The starting design is a 124-residue nanobody (VHH) that sets all three CDR loops against a helix of its target, a STAS/SEC14 domain-containing protein from Plesiocystis pacifica.

Target sequence: MKHSMQWHDDLLVVAVEGLVKPEEARSLGLQMIEMLSDVRPRLVLLDYTRMTVALSLETRRATREVAEGLTWDRAAIYGITNINRMVLRVLVTLLGMANNTQFFATEAEARAWLQAHHA

Starting nanobody: QVQLVESVGGLVQPGDSLRLSCAASGPTSSIFLMAWFRQVPGKEREFVSHIFRSGITEYADSVEGRFTISRDSAKRTVYLQMNTLAPEDTAAYYCAAGAEARWNLYDPEDYDSWGQGTLVTVSS

A model of the two together, with the target as the first chain:
């Protein structure tokens, strides 16, 4: 399976791979909304280590549209290259999620930040 | 294994309405998402609509505003209300169900269970 979304304990783990098409962004976003609907706290770990292509304008639009229904308490993004990080920082800011979304180089740093929520 | 049975389709005139139903049986508590697809002979199956367990819905651009997906309170039967039918809506309509998260819900390959299909013909 190219992209994935699974619960690991209390954490929704999303991994993307290669290129993310507009329809995939919509599908993943809708499923995140569905899976997070009955959960508190809403903690998300986004694994971008295998995302190799910058988000197209169409994919960024699809993401923005679906994310209007999406909320989380904390989301940590890791494993992202320089160009993809710049695109996603802009997207996160446009979505109004900059305060509860952070970028990290490694999974370990990302998980530590999410776990600090409980400290 | 989830089993899906669609209602009988029909032959209708342009502008008519038709309601399809799809009854699910078996381990239905595992259903995350139910959908309708349609297929014109010689073409690939195409997404029409889906509905999540929570009630979130989505429609293909070609049917939005004319078709409505819904389900009963037990979430075992999904319906497709098709209004303002046109000749281009002629197709075999298939009910589908998905039991786990997938990366493209508009792709037939992302669904685990399928009905046998039911023919809807809109004459001219």
């Amino acid at each position: 399976m190219k992209h994935s979304m699974q619960w690991h304990d209390d954490l929704l783990v999303v991994a993307v791979e290669g290129l993310v098409k507009p329809e995939e962004a919509r599908s993943l976003g809708l499923q995140m909304i569905e899976m997070l609907s009955d959960v508190r706290p809403r903690l998300v770990l986004l694994d971008y280590t295998r995302m190799t292509v910058a988000l197209s304008l169409e994919t960024r639009r699809a993401t923005r549209e679906v994310a209007e229904g999406l909320t989380w308490d904390r989301a940590a993004i890791y494993g992202i290259t320089n160009i993809n990080r710049m695109v996603l920082r802009v997207l996160v800011t446009l979505l109004g999620m900059a305060n509860n979304t952070q970028f990290f180089a490694t999974e370990a740093e990302a998980r530590a930040w999410l776990q600090a929520h409980h400290a | 294994q989830v089993q899906l049975v669609e209602s009988v389709g029909g032959l209708v005139q342009p502008g008519d309405s038709l309601r399809l139903s799809c009854a699910a049986s078996g381990p239905t508590s595992s259903i995350f998402l139910m959908a309708w697809f349609r297929q014109v002979p010689g073409k690939e199956r195409e997404f029409v609509s889906h509905i999540f367990r929570s009630g979130i819905t989505e429609y293909a651009d070609s049917v939005e505003g004319r078709f409505t997906i819904s389900r009963d309170s037990a979430k075992r039967t999904v319906y497709l209300q098709m209004n303002t039918l046109a000749p281009e809506d002629t197709a075999a309509y298939y009910c589908a169900a998905g039991a786990e998260a997938r990366w493209n819900l508009y792709d037939p390959e992302d669904y685990d269970s399928w009905g046998q299909g039911t023919l809807v013909t809109v004459s001219s």

Numbering runs sequentially along each chain, with no antibody scheme. At one end of the helix, binder Phe32, Phe52, Ser54 and Ile56 gather around target residues Leu30 to Met35. The binder's CDR3, from Arg102 to Tyr106, follows the helix from Gln31 back to Glu23 and also reaches the target's N-terminal loop.

All structures and binding outcomes here are computed predictions, not measurements. Each variant is made from, and compared with, the best design so far, called the incumbent.

## Tyr106 to Leu

With Tyr106 changed to Leu, would the binder hold the target more firmly? No, far less firmly, according to the prediction. This CDR3 tyrosine rests against target Glu23 and Arg26, and with leucine no reliable bound arrangement emerges. A broad ring probably covers those long side chains better than leucine can.

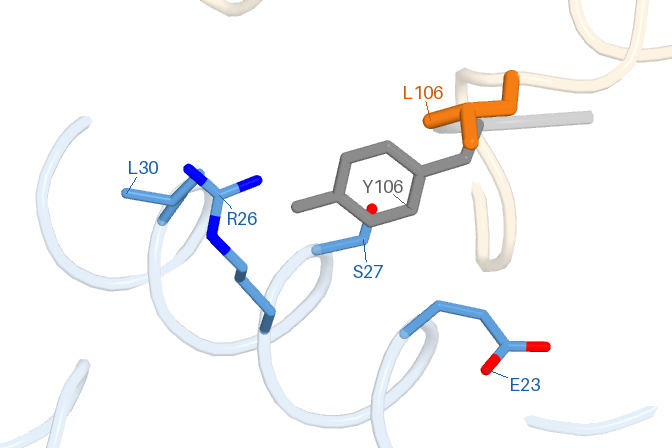
Tyr106 to Leu, with the old side chain in gray, the new in orange, and target Glu23, Arg26, Ser27 and Leu30 in blue. Dashes in these pictures mark polar contacts in a single prediction; the description keeps to bonds found in a majority of the models.

## Gly98 to Val

Does Gly98 to Val give the target a stronger partner? Yes, a stronger one is predicted, and it becomes the incumbent. Neither residue, at the base of CDR3, keeps contact with the target, so contacts do not explain the gain. Valine may restrict the loop's flexibility.

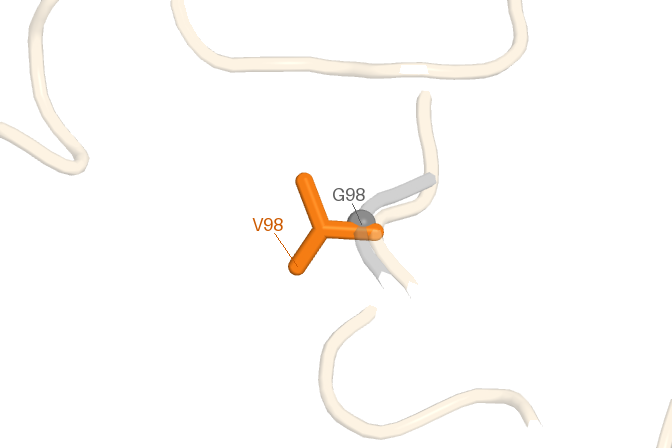
Gly98 to Val, with no target residue close enough to draw.

## Asn104 to Tyr

Would you expect Asn104 to Tyr to help the binder engage? No, it is expected to hinder engagement severely. This CDR3 asparagine only grazes target Glu23, Glu24 and Ser27, yet the tyrosine variant cannot be placed with confidence. There may be too little room for a large ring.

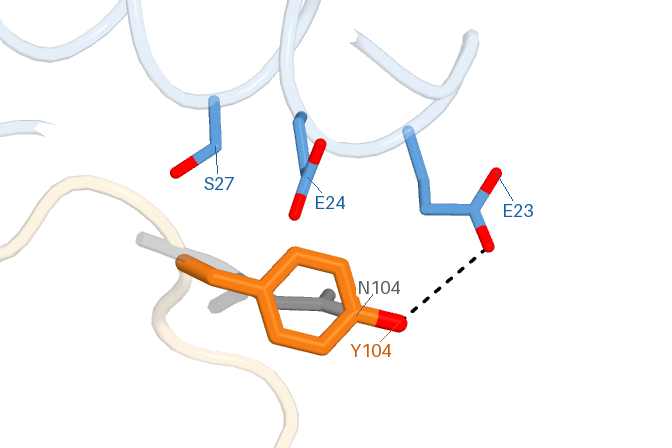
Asn104 to Tyr, beside target Glu23, Glu24 and Ser27.

## Glu58 to Ile

Could Glu58 to Ile boost binding? No, predicted binding falls sharply. Glu58, in CDR2, lightly brushes target Arg26 and Leu30, and isoleucine leaves the complex ill defined. Such faint contacts explain little, though the negative charge may complement that arginine.

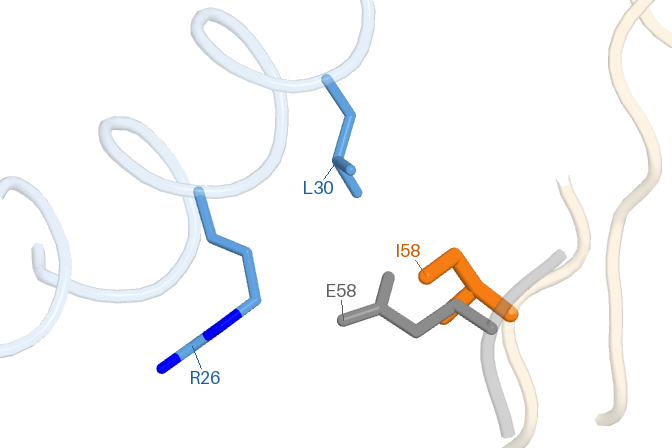
Glu58 to Ile, beside target Arg26 and Leu30.

## Arg102 to Glu

Would Arg102 to Glu hurt the binder's grip? Yes, the modelled grip is much weaker. Arg102 makes a backbone hydrogen bond with target Gln31, whereas the variant finds no convincing position. A backbone bond need not depend on the side chain, so charge is a plausible cause: the target helix already carries the acidic Glu23, Glu24 and Glu34.

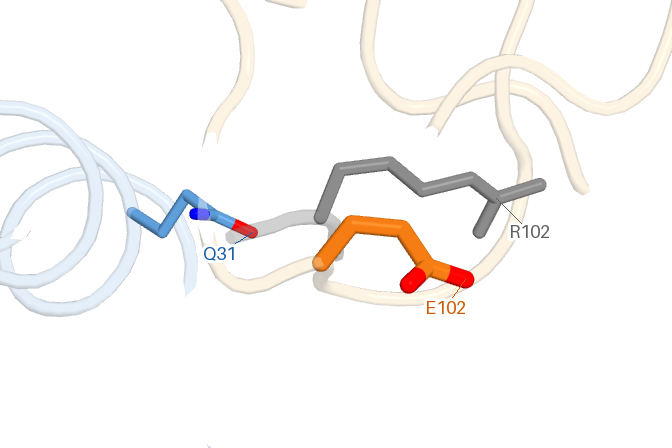
Arg102 to Glu, beside target Gln31.

## Tyr106 to Leu, alongside Val98

Does Tyr106 to Leu enhance affinity now that the binder carries Val98? No, predicted affinity is again greatly diminished. The ring's packing against target Glu23 and Arg26 gives way to an uncertain complex, suggesting that Val98 cannot compensate for its loss.

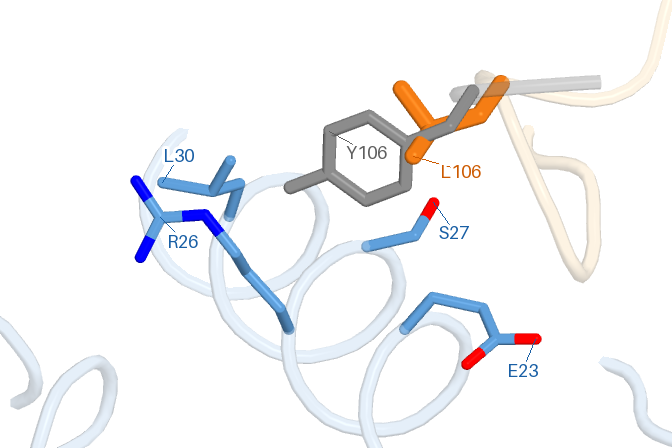
Tyr106 to Leu, beside target Glu23, Arg26, Ser27 and Leu30.

## Phe52 to Leu

If Phe52 becomes Leu, does the binder hold on more firmly? No, less firmly in the model. The CDR2 ring lies across target Leu30, Gln31 and Glu34. Leucine keeps Leu30 and Glu34 but loses Gln31, and binder Ile56 parts from target Ile33. The smaller side chain seems unable to span this patch, although it is also hydrophobic.

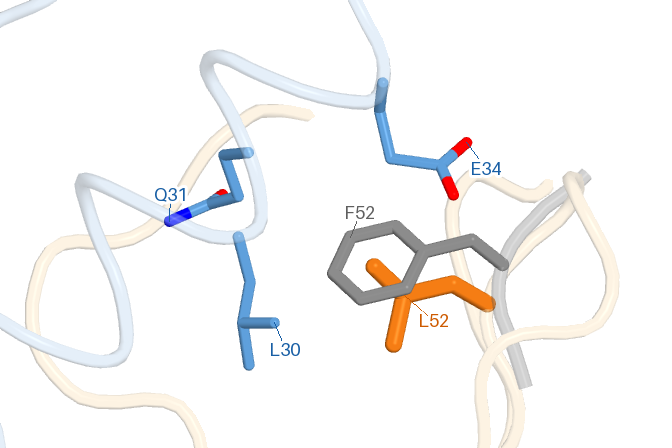
Phe52 to Leu, beside target Leu30, Gln31 and Glu34.

## Leu105 to Pro

Can Leu105 to Pro make a stronger partner than the incumbent? No, a far weaker one is predicted. Leu105, in CDR3, sits against target Ser27 and Gln31 and forms a backbone hydrogen bond with that serine. With proline, no dependable fit appears. Proline lacks an amide hydrogen and constrains the backbone, and either property could disrupt this attachment.

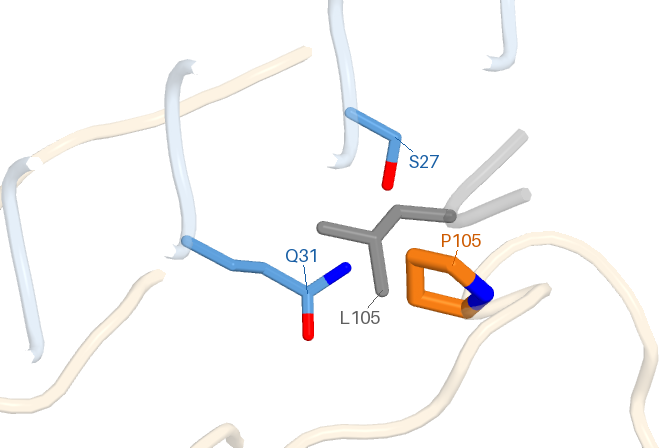
Leu105 to Pro, beside target Ser27 and Gln31.

## Phe32 to Met and Tyr106 to Phe

Should Phe32 to Met, together with Tyr106 to Phe, help engagement? No, the pair is predicted to hinder it. In CDR1, Phe32 covers target Gln31, Glu34 and Met35, while methionine retains only Gln31. Phe106, lacking tyrosine's hydroxyl, keeps target Arg26 but loses Glu23. Both positions give up packing, so neither substitution can be blamed alone.

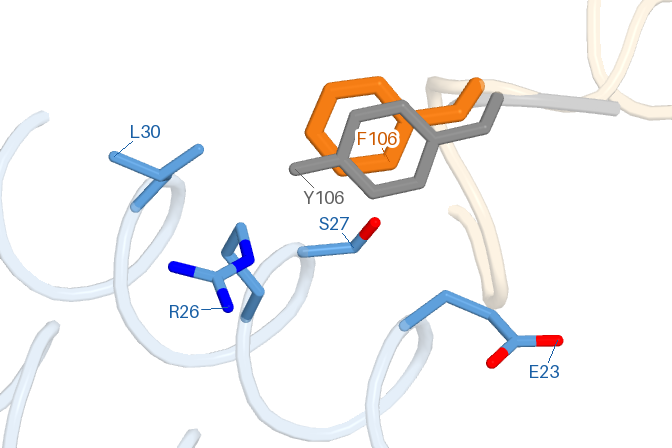
Tyr106 to Phe, beside target Glu23, Arg26, Ser27 and Leu30.

## Leu33 to Ala

Might Leu33 to Ala strengthen binding? Yes, computed binding improves, and Ala33 joins Val98 in the incumbent. This CDR1 position has no lasting target contact before or after. Elsewhere, packing against target Ser27 passes from binder Leu105 to Tyr106, which suggests that the smaller residue lets CDR3 settle differently.

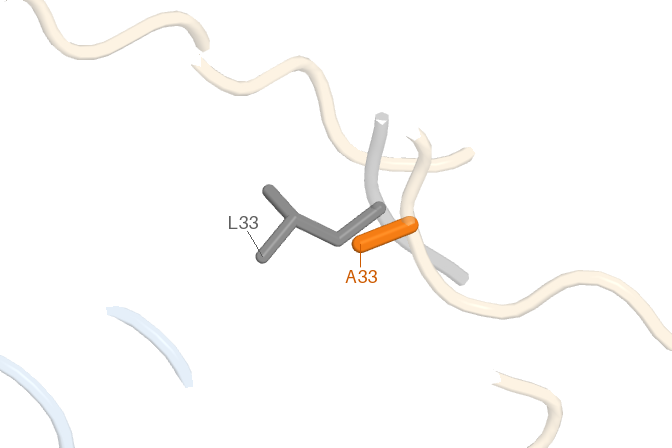
Leu33 to Ala, with no target residue near enough to show.

## Leu105 to Gly

Does Leu105 to Gly loosen the binder's grip? Yes, a large loss is predicted. In the incumbent, Leu105 touches target Gln31 and keeps its backbone bond with Ser27, but the glycine variant has no well-defined placement. Removing the side chain probably costs both packing and loop rigidity.

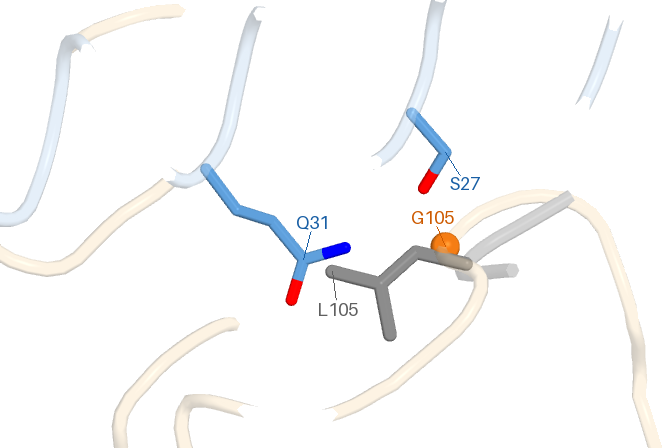
Leu105 to Gly, laid onto the earlier design's pose beside target Ser27 and Gln31.

## Leu105 to His

Does the Leu105 to His variant show enhanced affinity? No, its predicted affinity is diminished. Histidine keeps the backbone bond with target Ser27, adds another hydrogen bond to it, and presses against Ser27 and Leu30, but lets go of Gln31. The new contacts may not repay that loss or the cost of burying a polar ring.

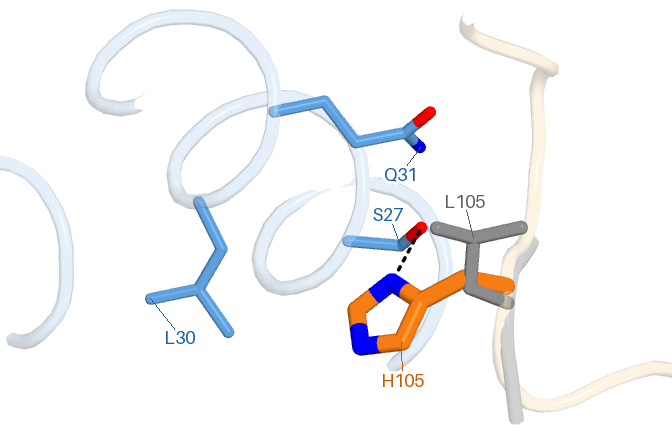
Leu105 to His, beside target Ser27, Leu30 and Gln31.

## Phe52 to Leu and Ala101 to Gly

Would Phe52 to Leu plus Ala101 to Gly give a firmer hold? No, the modelled hold is far looser. Of the ring's contacts with target Leu30, Gln31 and Glu34, leucine keeps only the last. In CDR3, Ala101 rests on target Met35, whereas glycine merely skims Gln31. Binder Ile56 gains contact with target Glu34, apparently too little to compensate. Leu52 alone was tried before Ala33 arrived, so each substitution's share is unclear.

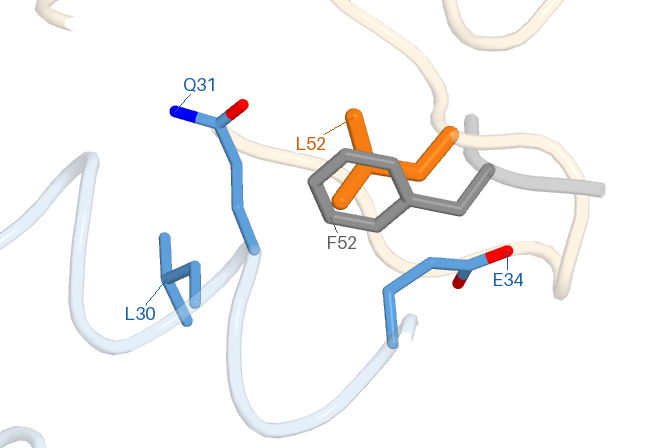
Phe52 to Leu, beside target Leu30, Gln31 and Glu34.

## Phe52 to Ile

Does Phe52 to Ile offer the target a stronger partner? No, the prediction is for a much weaker one. Where phenylalanine spans target Leu30, Gln31 and Glu34, isoleucine yields no trustworthy complex. Its shorter chain, branched near the backbone, is probably a poor stand-in for a flat ring.

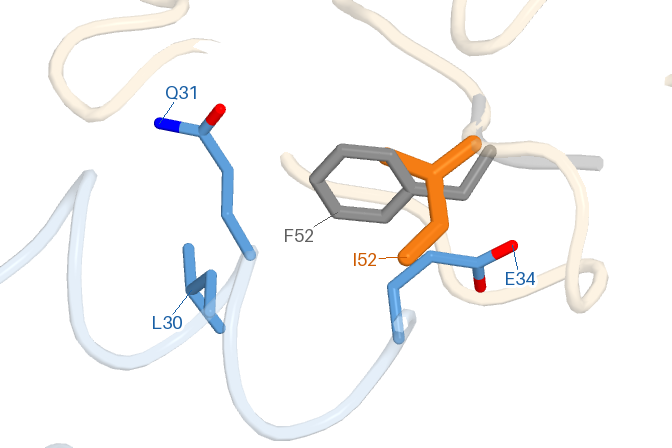
Phe52 to Ile, laid onto the earlier design's pose beside target Leu30, Gln31 and Glu34.

## Phe52 to Val and Tyr106 to Asn

Would you expect Phe52 to Val with Tyr106 to Asn to aid engagement? No, predicted engagement suffers badly. One ring covered target Leu30, Gln31 and Glu34, the other Glu23, Arg26 and Ser27, and without them the binder's position is uncertain. This fits the earlier losses at both sites, though it does not separate them.

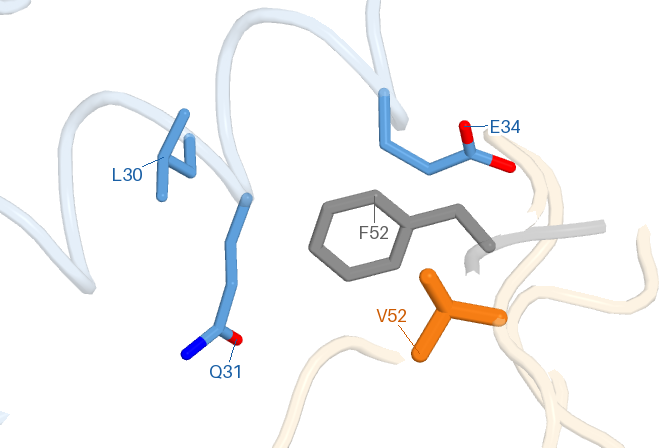
Phe52 to Val, beside target Leu30, Gln31 and Glu34.

## Phe52 to Gly

Could Phe52 to Gly improve binding? No, computed binding drops steeply. Packing across target Leu30, Gln31 and Glu34 dwindles to a faint touch on Glu34. Binder Ile56 picks up contact with that glutamate, but presumably cannot fill the space the ring leaves.

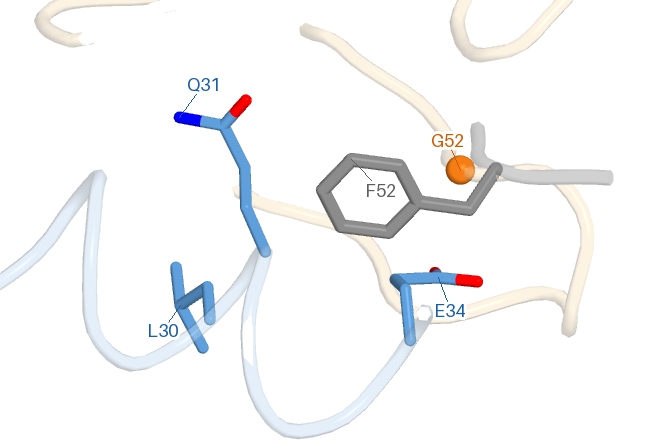
Phe52 to Gly, beside target Leu30, Gln31 and Glu34.

## Ser54 to Gly and Asp110 to Asn

Would Ser54 to Gly with Asp110 to Asn hurt the grip? No, the pair is predicted to improve it, and both enter the incumbent. In CDR2, Gly54 keeps the backbone hydrogen bond with target Glu34 but gives up serine's side-chain bond. Binder Arg53 loses its backbone bond to that glutamate, while binder Ile56 gains packing against it. Position 110, in CDR3, has no stable target contact either way. Glycine may let its loop adjust, and asparagine removes a negative charge from a binder facing an acidic helix, but neither can be credited separately.

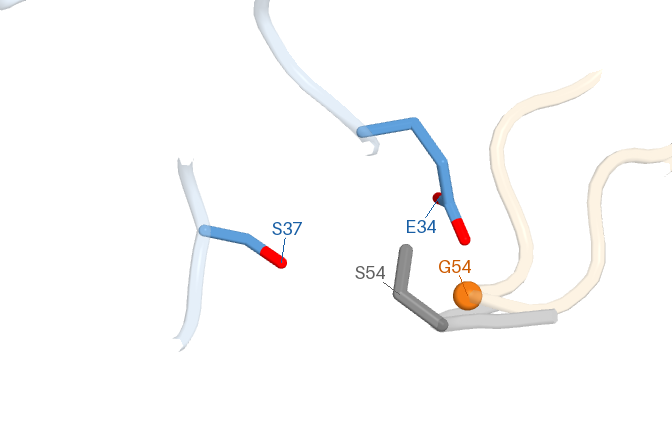
Ser54 to Gly, beside target Glu34 and Ser37.

## The resulting design

The best design overall carries Leu33 to Ala, Ser54 to Gly, Gly98 to Val and Asp110 to Asn. It is predicted to bind far better than the start, with a confidently modelled interface.

Final nanobody: QVQLVESVGGLVQPGDSLRLSCAASGPTSSIFAMAWFRQVPGKEREFVSHIFRGGITEYADSVEGRFTISRDSAKRTVYLQMNTLAPEDTAAYYCAAVAEARWNLYDPENYDSWGQGTLVTVSS

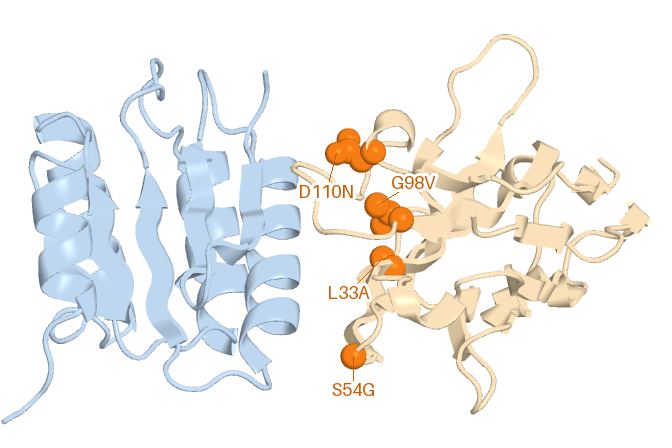
The whole final complex, with the target pale blue, the binder pale orange and side chains that differ from the start as orange spheres.

## What this target wants

The predictions favor a binder that lays aromatic rings along the helix: Phe52 over target Leu30, Gln31 and Glu34, and Tyr106 over target Glu23, Arg26 and Ser27. Binder Phe32 and Ala101 cover target Met35, though each was changed only as part of a pair. Between the rings, the favored CDR3 keeps a positive Arg102 and a hydrophobic Leu105, with backbone hydrogen bonds to target Gln31 and Ser27 respectively.

At the edges, a small polar Asn104 and an acidic Glu58 fare better than their tested replacements, and Gly54 bonds to target Glu34 through the backbone. Binder Ile56 meets target Ile33 and Glu34, and binder Trp103 meets target Lys2 and His3, but neither was varied.

The predicted gains come from substitutions that leave these main side chains in place and may adjust the loops carrying them. The predictions disfavor smaller, nonaromatic residues at binder positions 52 and 106, proline, glycine or histidine at 105, a bulky ring at 104, isoleucine at 58, and a negative charge at 102.